Designing a nanobody against adenosylmethionine decarboxylase

The target was adenosylmethionine decarboxylase from Gammaproteobacteria: MVNDIATLMAYTESMAEGDRKLVSSLGKQVTLWCFDCDKDRIDDANLLSTKMMDYIDNTNLSVREKCISKYEPQGITIALILEESHLMVNTWPEHRVLQIEVFACTDINQKELESIATKTFGAKRVYVYKYE

The starting binder was a 117-residue nanobody (VHH): QVQLQESGGGLVQAGGSLRLSCAASGSTSSILSVGWYRQAPGKQRELVAVILRRGTIYADSVKGRFTISRDNAKNTVYLQMDSLRPEDTAVYYCNAVVKSDTGEQYWGQGTQVTVSS

In silico complex, binder last:
């Protein structure tokens, strides 16, 4: 099974031009994959939710719904529903991985998310995938 | 620097209520969130509730029974705990996350809550 990022990006780029323009007008998506994170910090639901809410507070978007799932023995999912937008966080403390996904109808400040991943959560490597 | 002082813990019978307080002092304008954690003997510390500048978050195990609230004039966060169960027995810790690049956190010393059957 071929299931790499380059193949996925090729499928996205093969959209009909009109469809691609419509998709870009509806929203933008950024995914961060963050590696070698601090194990305890990415298993801290309070720290995660606080930093994500602070990030959203800088955007003028309203949070409509919030959901947190804490898994046994470890790991967290956070879902924030925004105005025609969302922010999702998943963590795997056992792999020291943090994943952040944002879909928004407005511009996304991914540099701020990269800074949060490195400075608050200790990520040593951050990969940013942007689909517009 | 932020200092946190918990109060209001104690012994209560199942079905009863307690109200915990977390008074904050120092650089309180930098606080982004105040949360309550609890730790029972032999268990990992778990999040109970968080109050942020806008909104609240609850653990599933306490939703509907516990209410977190804030009095900004007193720089105090409250945890109203209703319909208490023996499994709510734990040391409860107040936590503040402050605005900083490194996610600086401050903790109180904890207050014991014991729920007898």

The site on the target centered on a helical stretch from N46 to N58. It was bordered by R41, K119 and T120, also in helices, by D44 in a loop, and by K66 and I68 on a strand. All three CDRs and part of the nanobody's framework met this surface. Residues are numbered sequentially along each chain, without an antibody numbering scheme.

Every complex here was modeled, and every binding outcome was a prediction rather than a measurement. Each design was made from, and compared with, the best one so far, called the baseline.

1. The G103L variant showed poorer predicted binding. G103, in CDR3, had only grazed the target's R41, L47 and T120, and the variant could not be placed reliably. Glycine takes little room and allows unusual backbone angles, so leucine may have crowded the site or strained the loop. The starting design remained the baseline.

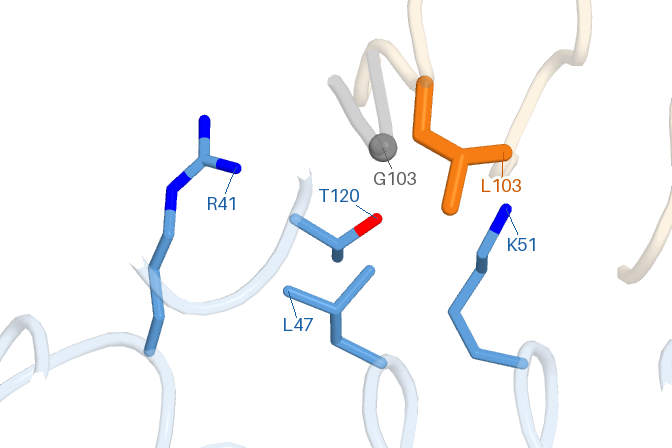
G103L near target R41, L47, K51 and T120, with the variant laid onto the earlier pose, the old side chain in gray, the new one in orange and target residues in blue. In every panel, a dashed line is a polar contact in that particular model; the description keeps to bonds found in a majority of the models.

2. With S33N+Q105K, predicted binding suffered. S33 in CDR1 had rested against the target's T50 and hydrogen-bonded to it, while Q105 in CDR3 had hydrogen-bonded to the target's D44. Asparagine may have been too large for the serine's place, and lysine could in principle have paired with D44, but the model was too uncertain to check either idea. Neither mutation was kept.

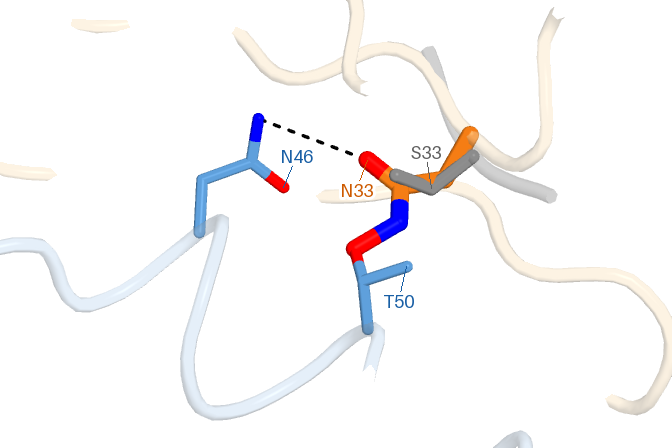
S33N beside target N46 and T50.

3. The binder was changed by S33E+V50P, and the predicted result was impaired binding. Glutamate put a long, charged side chain where serine had met the target's T50. Proline replaced a CDR2 valine that lay against the target's N46, and proline often disrupts a strand. Either could explain the loss, and no dependable complex emerged to distinguish them. The baseline stood.

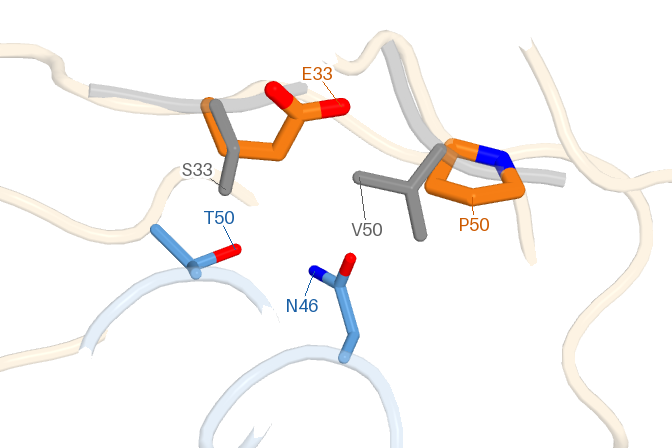
S33E+V50P beside target N46 and T50.

4. The takeaway for L52T+T56F was that modeled binding deteriorated. In CDR2, L52 had covered the target's T50 and M53, whereas T56 had only brushed its K66. Threonine offered less nonpolar surface at 52, and phenylalanine added bulk at the margin. With the binding geometry unresolved, the cost could not be assigned to either, and both were dropped.

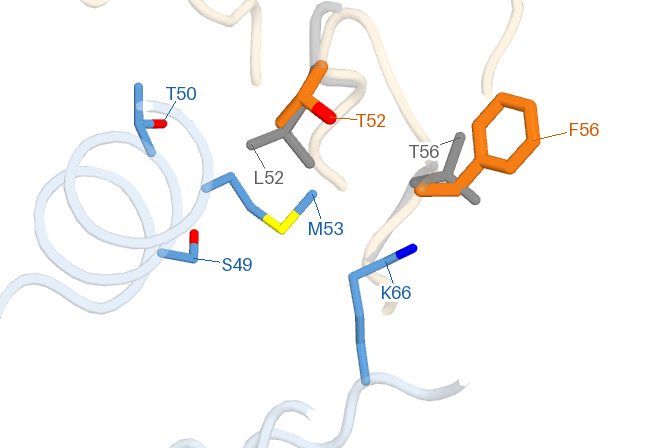
L52T+T56F laid onto the earlier pose, with target S49, T50, M53 and K66.

5. Here D101G lowered predicted binding. D101 in CDR3 had lain against the target's K119 and formed a salt bridge with it, while also making backbone hydrogen bonds with the target's T120. The variant had no trustworthy placement. Glycine removed the charge and probably loosened the loop, suggesting that this aspartate served as an anchor. D101 stayed.

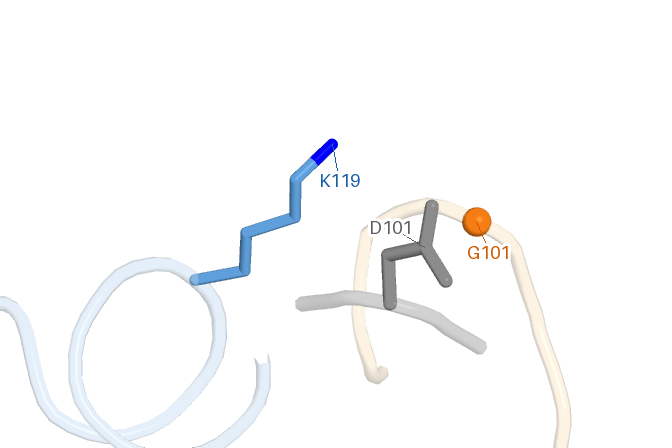
D101G laid onto the earlier pose, with target K119.

6. The S33P+V50A variant showed weaker computed binding. Proline lacked the hydroxyl that serine could offer the target's T50, and alanine had less reach than valine toward the target's N46. Both were plausible losses, although the model settled on no clear arrangement. As in design 3, the two positions changed together and could not be judged separately. The baseline was unchanged.

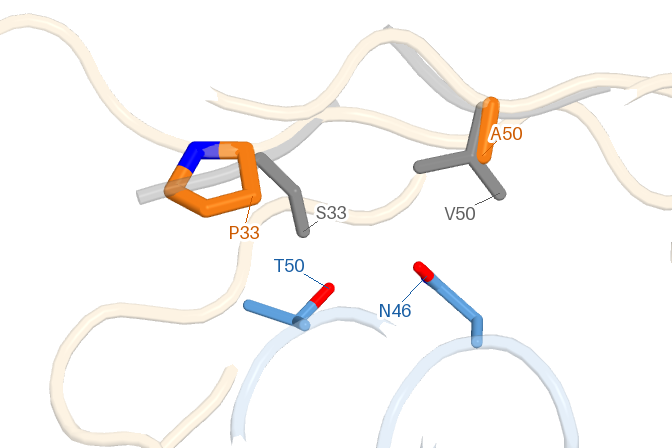
S33P+V50A laid onto the earlier pose, with target N46 and T50.

7. With K99Y, predicted binding declined. K99 in CDR3 had formed a salt bridge with the target's D54 on the central helix. Tyrosine could donate a hydrogen bond but carried no positive charge, and the variant's position on the target was uncertain. Loss of the ion pair was the likeliest explanation, and the lysine was retained.

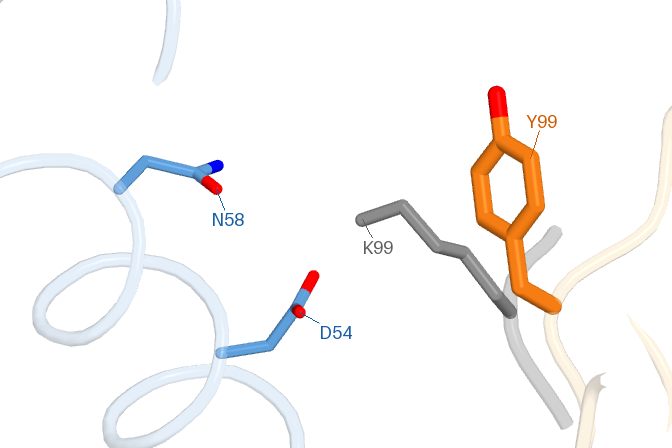
K99Y laid onto the earlier pose, with target D54 and N58.

8. The binder was changed by I57L+Q105R, and what followed was enhanced binding in the model. R105 turned the hydrogen bond with the target's D44 into a salt bridge and lay against the target's L47, despite approaching the target's positively charged R41. In CDR2, L57 kept isoleucine's contact with the target's K66 but lost the one with I68. The binder's S33 also gained a hydrogen bond to the target's N46. The salt bridge was an attractive explanation, but neither mutation was tested alone, and lysine at 105 had been part of a losing pair in design 2. This design became the baseline.

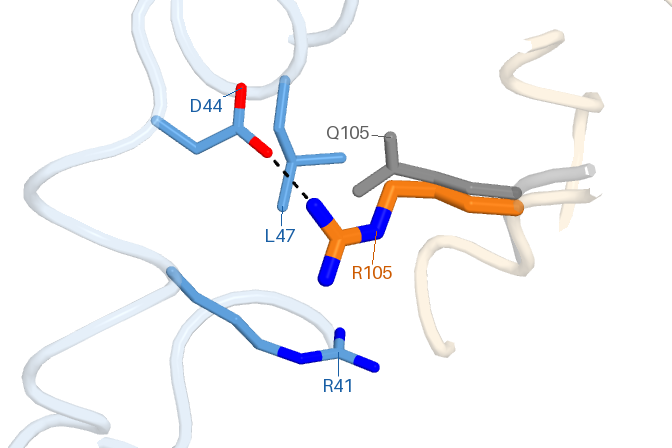
Q105R with target R41, D44 and L47.

9. For L32I+D101Y, the takeaway was a large drop in predicted binding. L32 in CDR1 had sat against the target's T50 and D54, and isoleucine moved its branch point closer to the backbone. Tyrosine at 101 gave up the charge that paired with the target's K119. No reliable complex was obtained. Design 5 made the aspartate's loss a reasonable suspect, but L32I may also have contributed. Both were discarded.

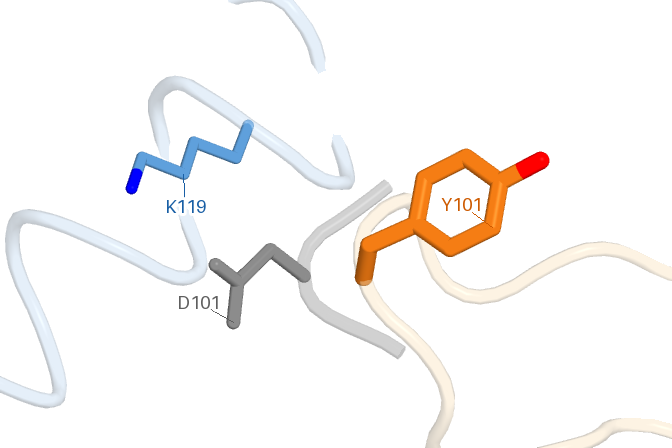
D101Y laid onto the earlier pose, with target K119.

10. Here S33D+D101E sharply lowered predicted binding. Aspartate introduced a charge where S33 had hydrogen-bonded to the target's N46 and T50. Glutamate preserved the charge facing the target's K119 but lengthened the side chain. Either change might have upset a close fit, though the variant was too poorly placed to tell. Design 8 remained the baseline.

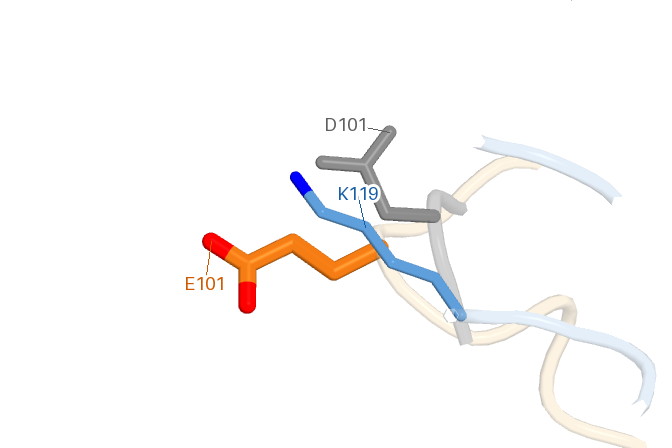
D101E laid onto the earlier pose, with target K119.

11. The V34M+R105S variant showed much poorer predicted binding, and its orientation was uncertain. Serine was too short and lacked the charge to reproduce arginine's contacts with the target's D44 and L47. V34 in CDR1 had made no consistent contact with the target, so any effect of methionine was probably indirect, through the nanobody's own packing. Neither was carried forward.

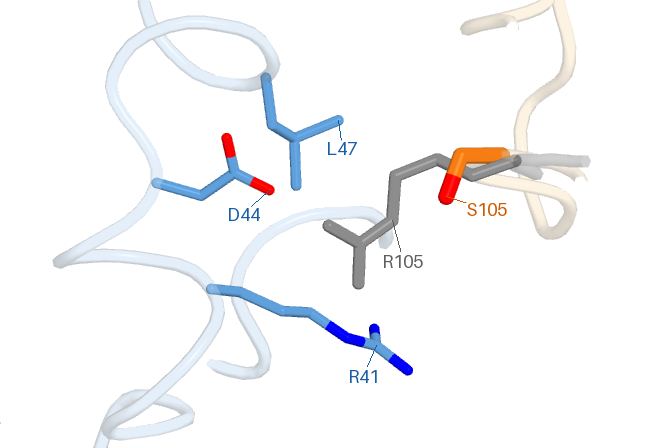
R105S with target R41, D44 and L47.

12. With L32F, modeled binding suffered badly. This single mutation kept position 32 hydrophobic, yet the binder no longer had a well-defined place on the target. A rigid aromatic ring probably did not fit where leucine had met the target's T50 and D54, suggesting that shape mattered as well as hydrophobicity. L32 stayed.

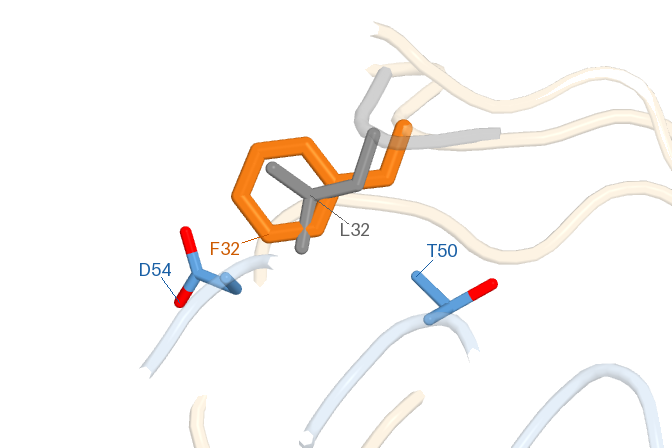
L32F with target T50 and D54.

13. The binder was changed by L32Y+R53G, and severe impairment of binding was predicted. Tyrosine again set a ring where leucine had met the target's T50 and D54. Glycine removed a CDR2 arginine that had only skimmed the target's D57. The modeled complex was unreliable, but design 12 suggested that the ring could have been enough to cause the loss. The baseline held.

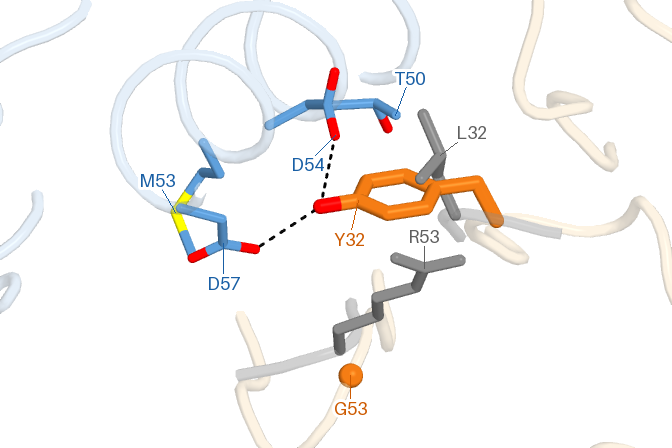
L32Y+R53G with target T50, M53, D54 and D57.

14. The takeaway for L52F was that predicted binding improved greatly. Phenylalanine kept leucine's contacts with the target's T50 and M53 and extended to S49 and K66. The binder's L57 also came to rest against the target's I68. The ring seems to have filled available space between helix and strand, which was consistent with the poorer result for the pair containing the smaller threonine in design 4. L52F joined I57L+Q105R in the new baseline.

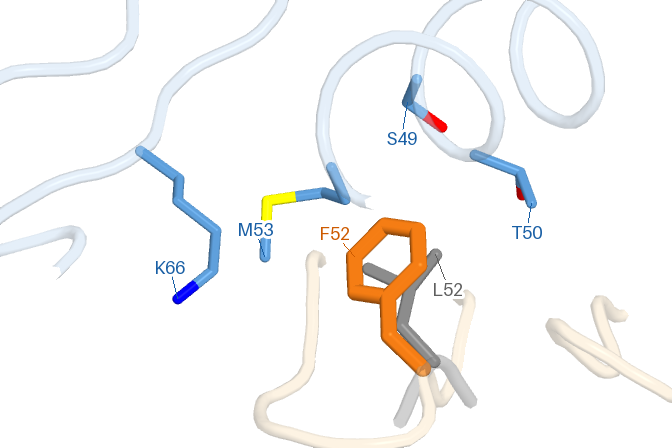
L52F with target S49, T50, M53 and K66.

15. Here V97I+T102I, both in CDR3, raised predicted binding. I97 touched the same target residues as valine had by this stage, N46, L47 and T50, and I102 kept the backbone hydrogen bond to the target's R41. In the framework, Y37 gave up its hydrogen bonds to the target's D44 and N46 backbone, along with its packing against N46, and formed a different hydrogen bond to N46. The binder's L47 gained contact with that same asparagine. A snugger nonpolar fit was possible, but the contacts did not clearly explain the gain or credit either mutation. Both entered the baseline.

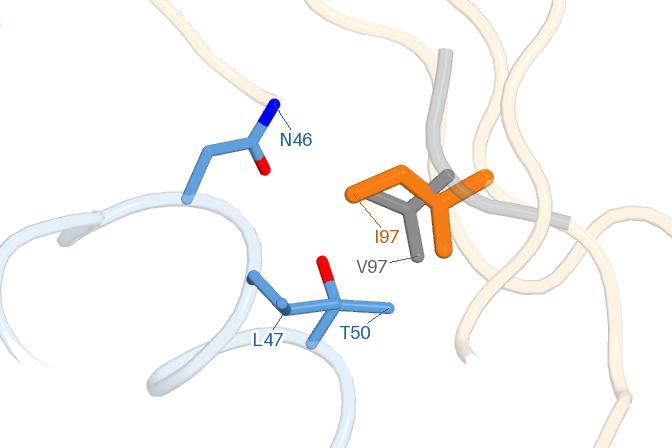
V97I with target N46, L47 and T50.

16. The R54S variant showed essentially unchanged predicted binding. In CDR2, arginine's salt bridge with the target's D57 gave way to a hydrogen bond from serine to the same residue. A neutral polar partner was apparently sufficient, perhaps because an ion pair at the edge of an interface competes with water. With no clear gain, R54 was kept.

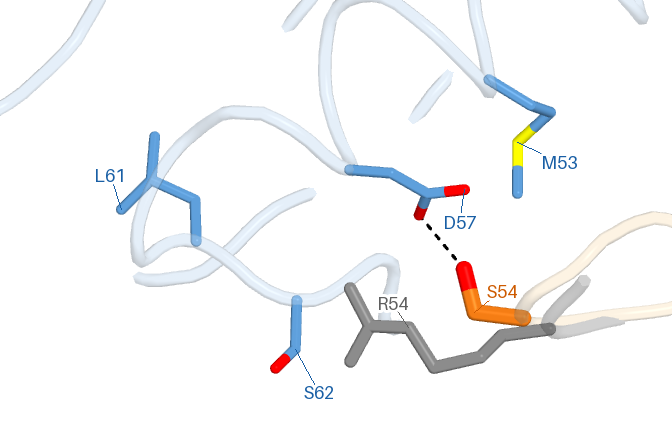
R54S with target M53, D57, L61 and S62.

17. With L32E, predicted binding fell steeply. Glutamate still lay against the target's T50 and D54 and even formed a salt bridge with its K51, but it brought a negative charge close to D54. The binder's Y37 reverted to its earlier contacts, and the binder's L47 lost touch with the target's N46. Repulsion and the cost of burying a carboxylate probably outweighed the new ion pair. Leucine was retained.

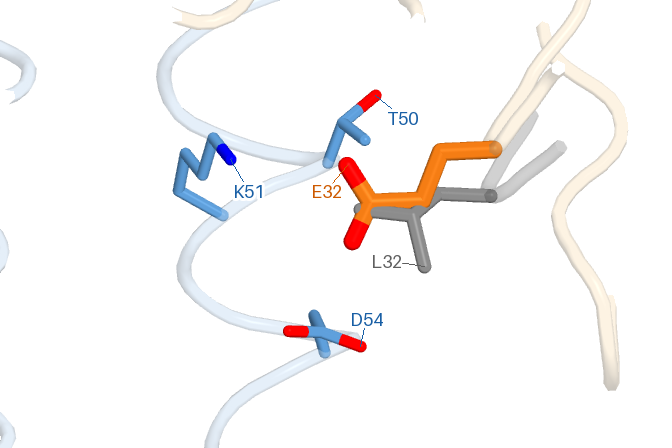
L32E with target T50, K51 and D54.

18. The binder was changed by S100A+G103R, and the predicted consequence was greatly impaired binding. Position 100 lost its backbone hydrogen bond to the target's K51. R103 placed a positive charge near the target's R41, where glycine had only lightly touched the target's L47. Although unmutated, the binder's D101 lost its packing and salt bridge with the target's K119 and its backbone-to-backbone hydrogen bond with T120. CDR3 had apparently shifted. This agreed with the cost of a large side chain at 103 in design 1, though S100A may have shared the blame. Neither was kept.

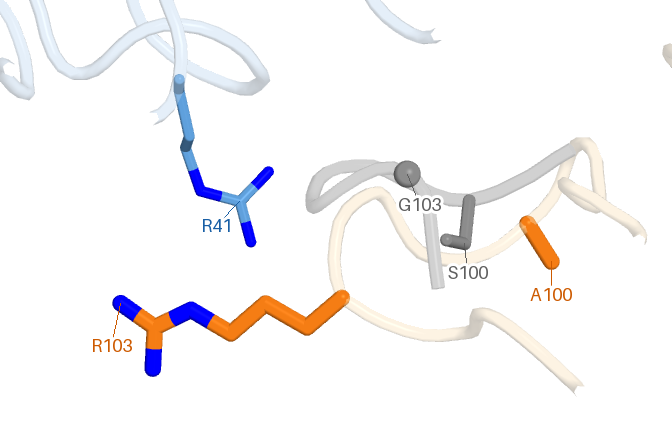
S100A+G103R near target R41, with the earlier binder laid onto the new pose.

The best design overall was design 15, which carried L52F+I57L+V97I+T102I+Q105R. It had a confidently modeled interface and was predicted to bind far better than the start.

Its sequence was: QVQLQESGGGLVQAGGSLRLSCAASGSTSSILSVGWYRQAPGKQRELVAVIFRRGTLYADSVKGRFTISRDNAKNTVYLQMDSLRPEDTAVYYCNAIVKSDIGERYWGQGTQVTVSS

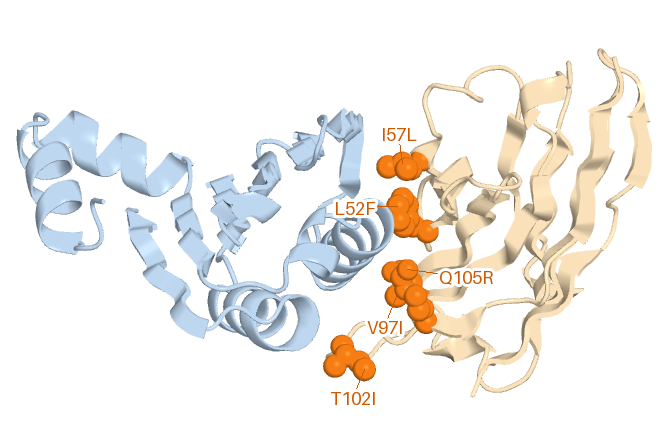
The whole final complex, with the target in pale blue, the binder in pale orange and side chains that differ from the start as orange spheres.

The predictions favored a binder that covered the target's central helix with well-fitted nonpolar side chains. The clearest gain came from phenylalanine at binder position 52, over the target's S49, T50 and M53. Position 32, against the target's T50 and D54, did best with leucine. The binder's S33, Y37, L47, V50 and I97 completed the surface around the target's N46 and T50, with S33 and Y37 supplying hydrogen bonds. Serine at 33 and valine at 50 were never bettered, although they were changed only in pairs.

Around this core, the predictions favored complementary charges from CDR3: K99 for the target's D54, D101 for its K119 and R105 for its D44. Backbone hydrogen bonds at binder positions 100 to 102 tied the loop to the target's K51, T120 and R41, and glycine suited position 103. The binder's L57, I97, I102 and R105 all arrived in pairs, so their individual worth remained uncertain. Binder position 54 accepted either arginine or serine opposite the target's D57.

The changes to avoid, according to the models, were a ring or a negative charge at binder position 32, a large side chain at 103, and loss of the charge at 99 or 101.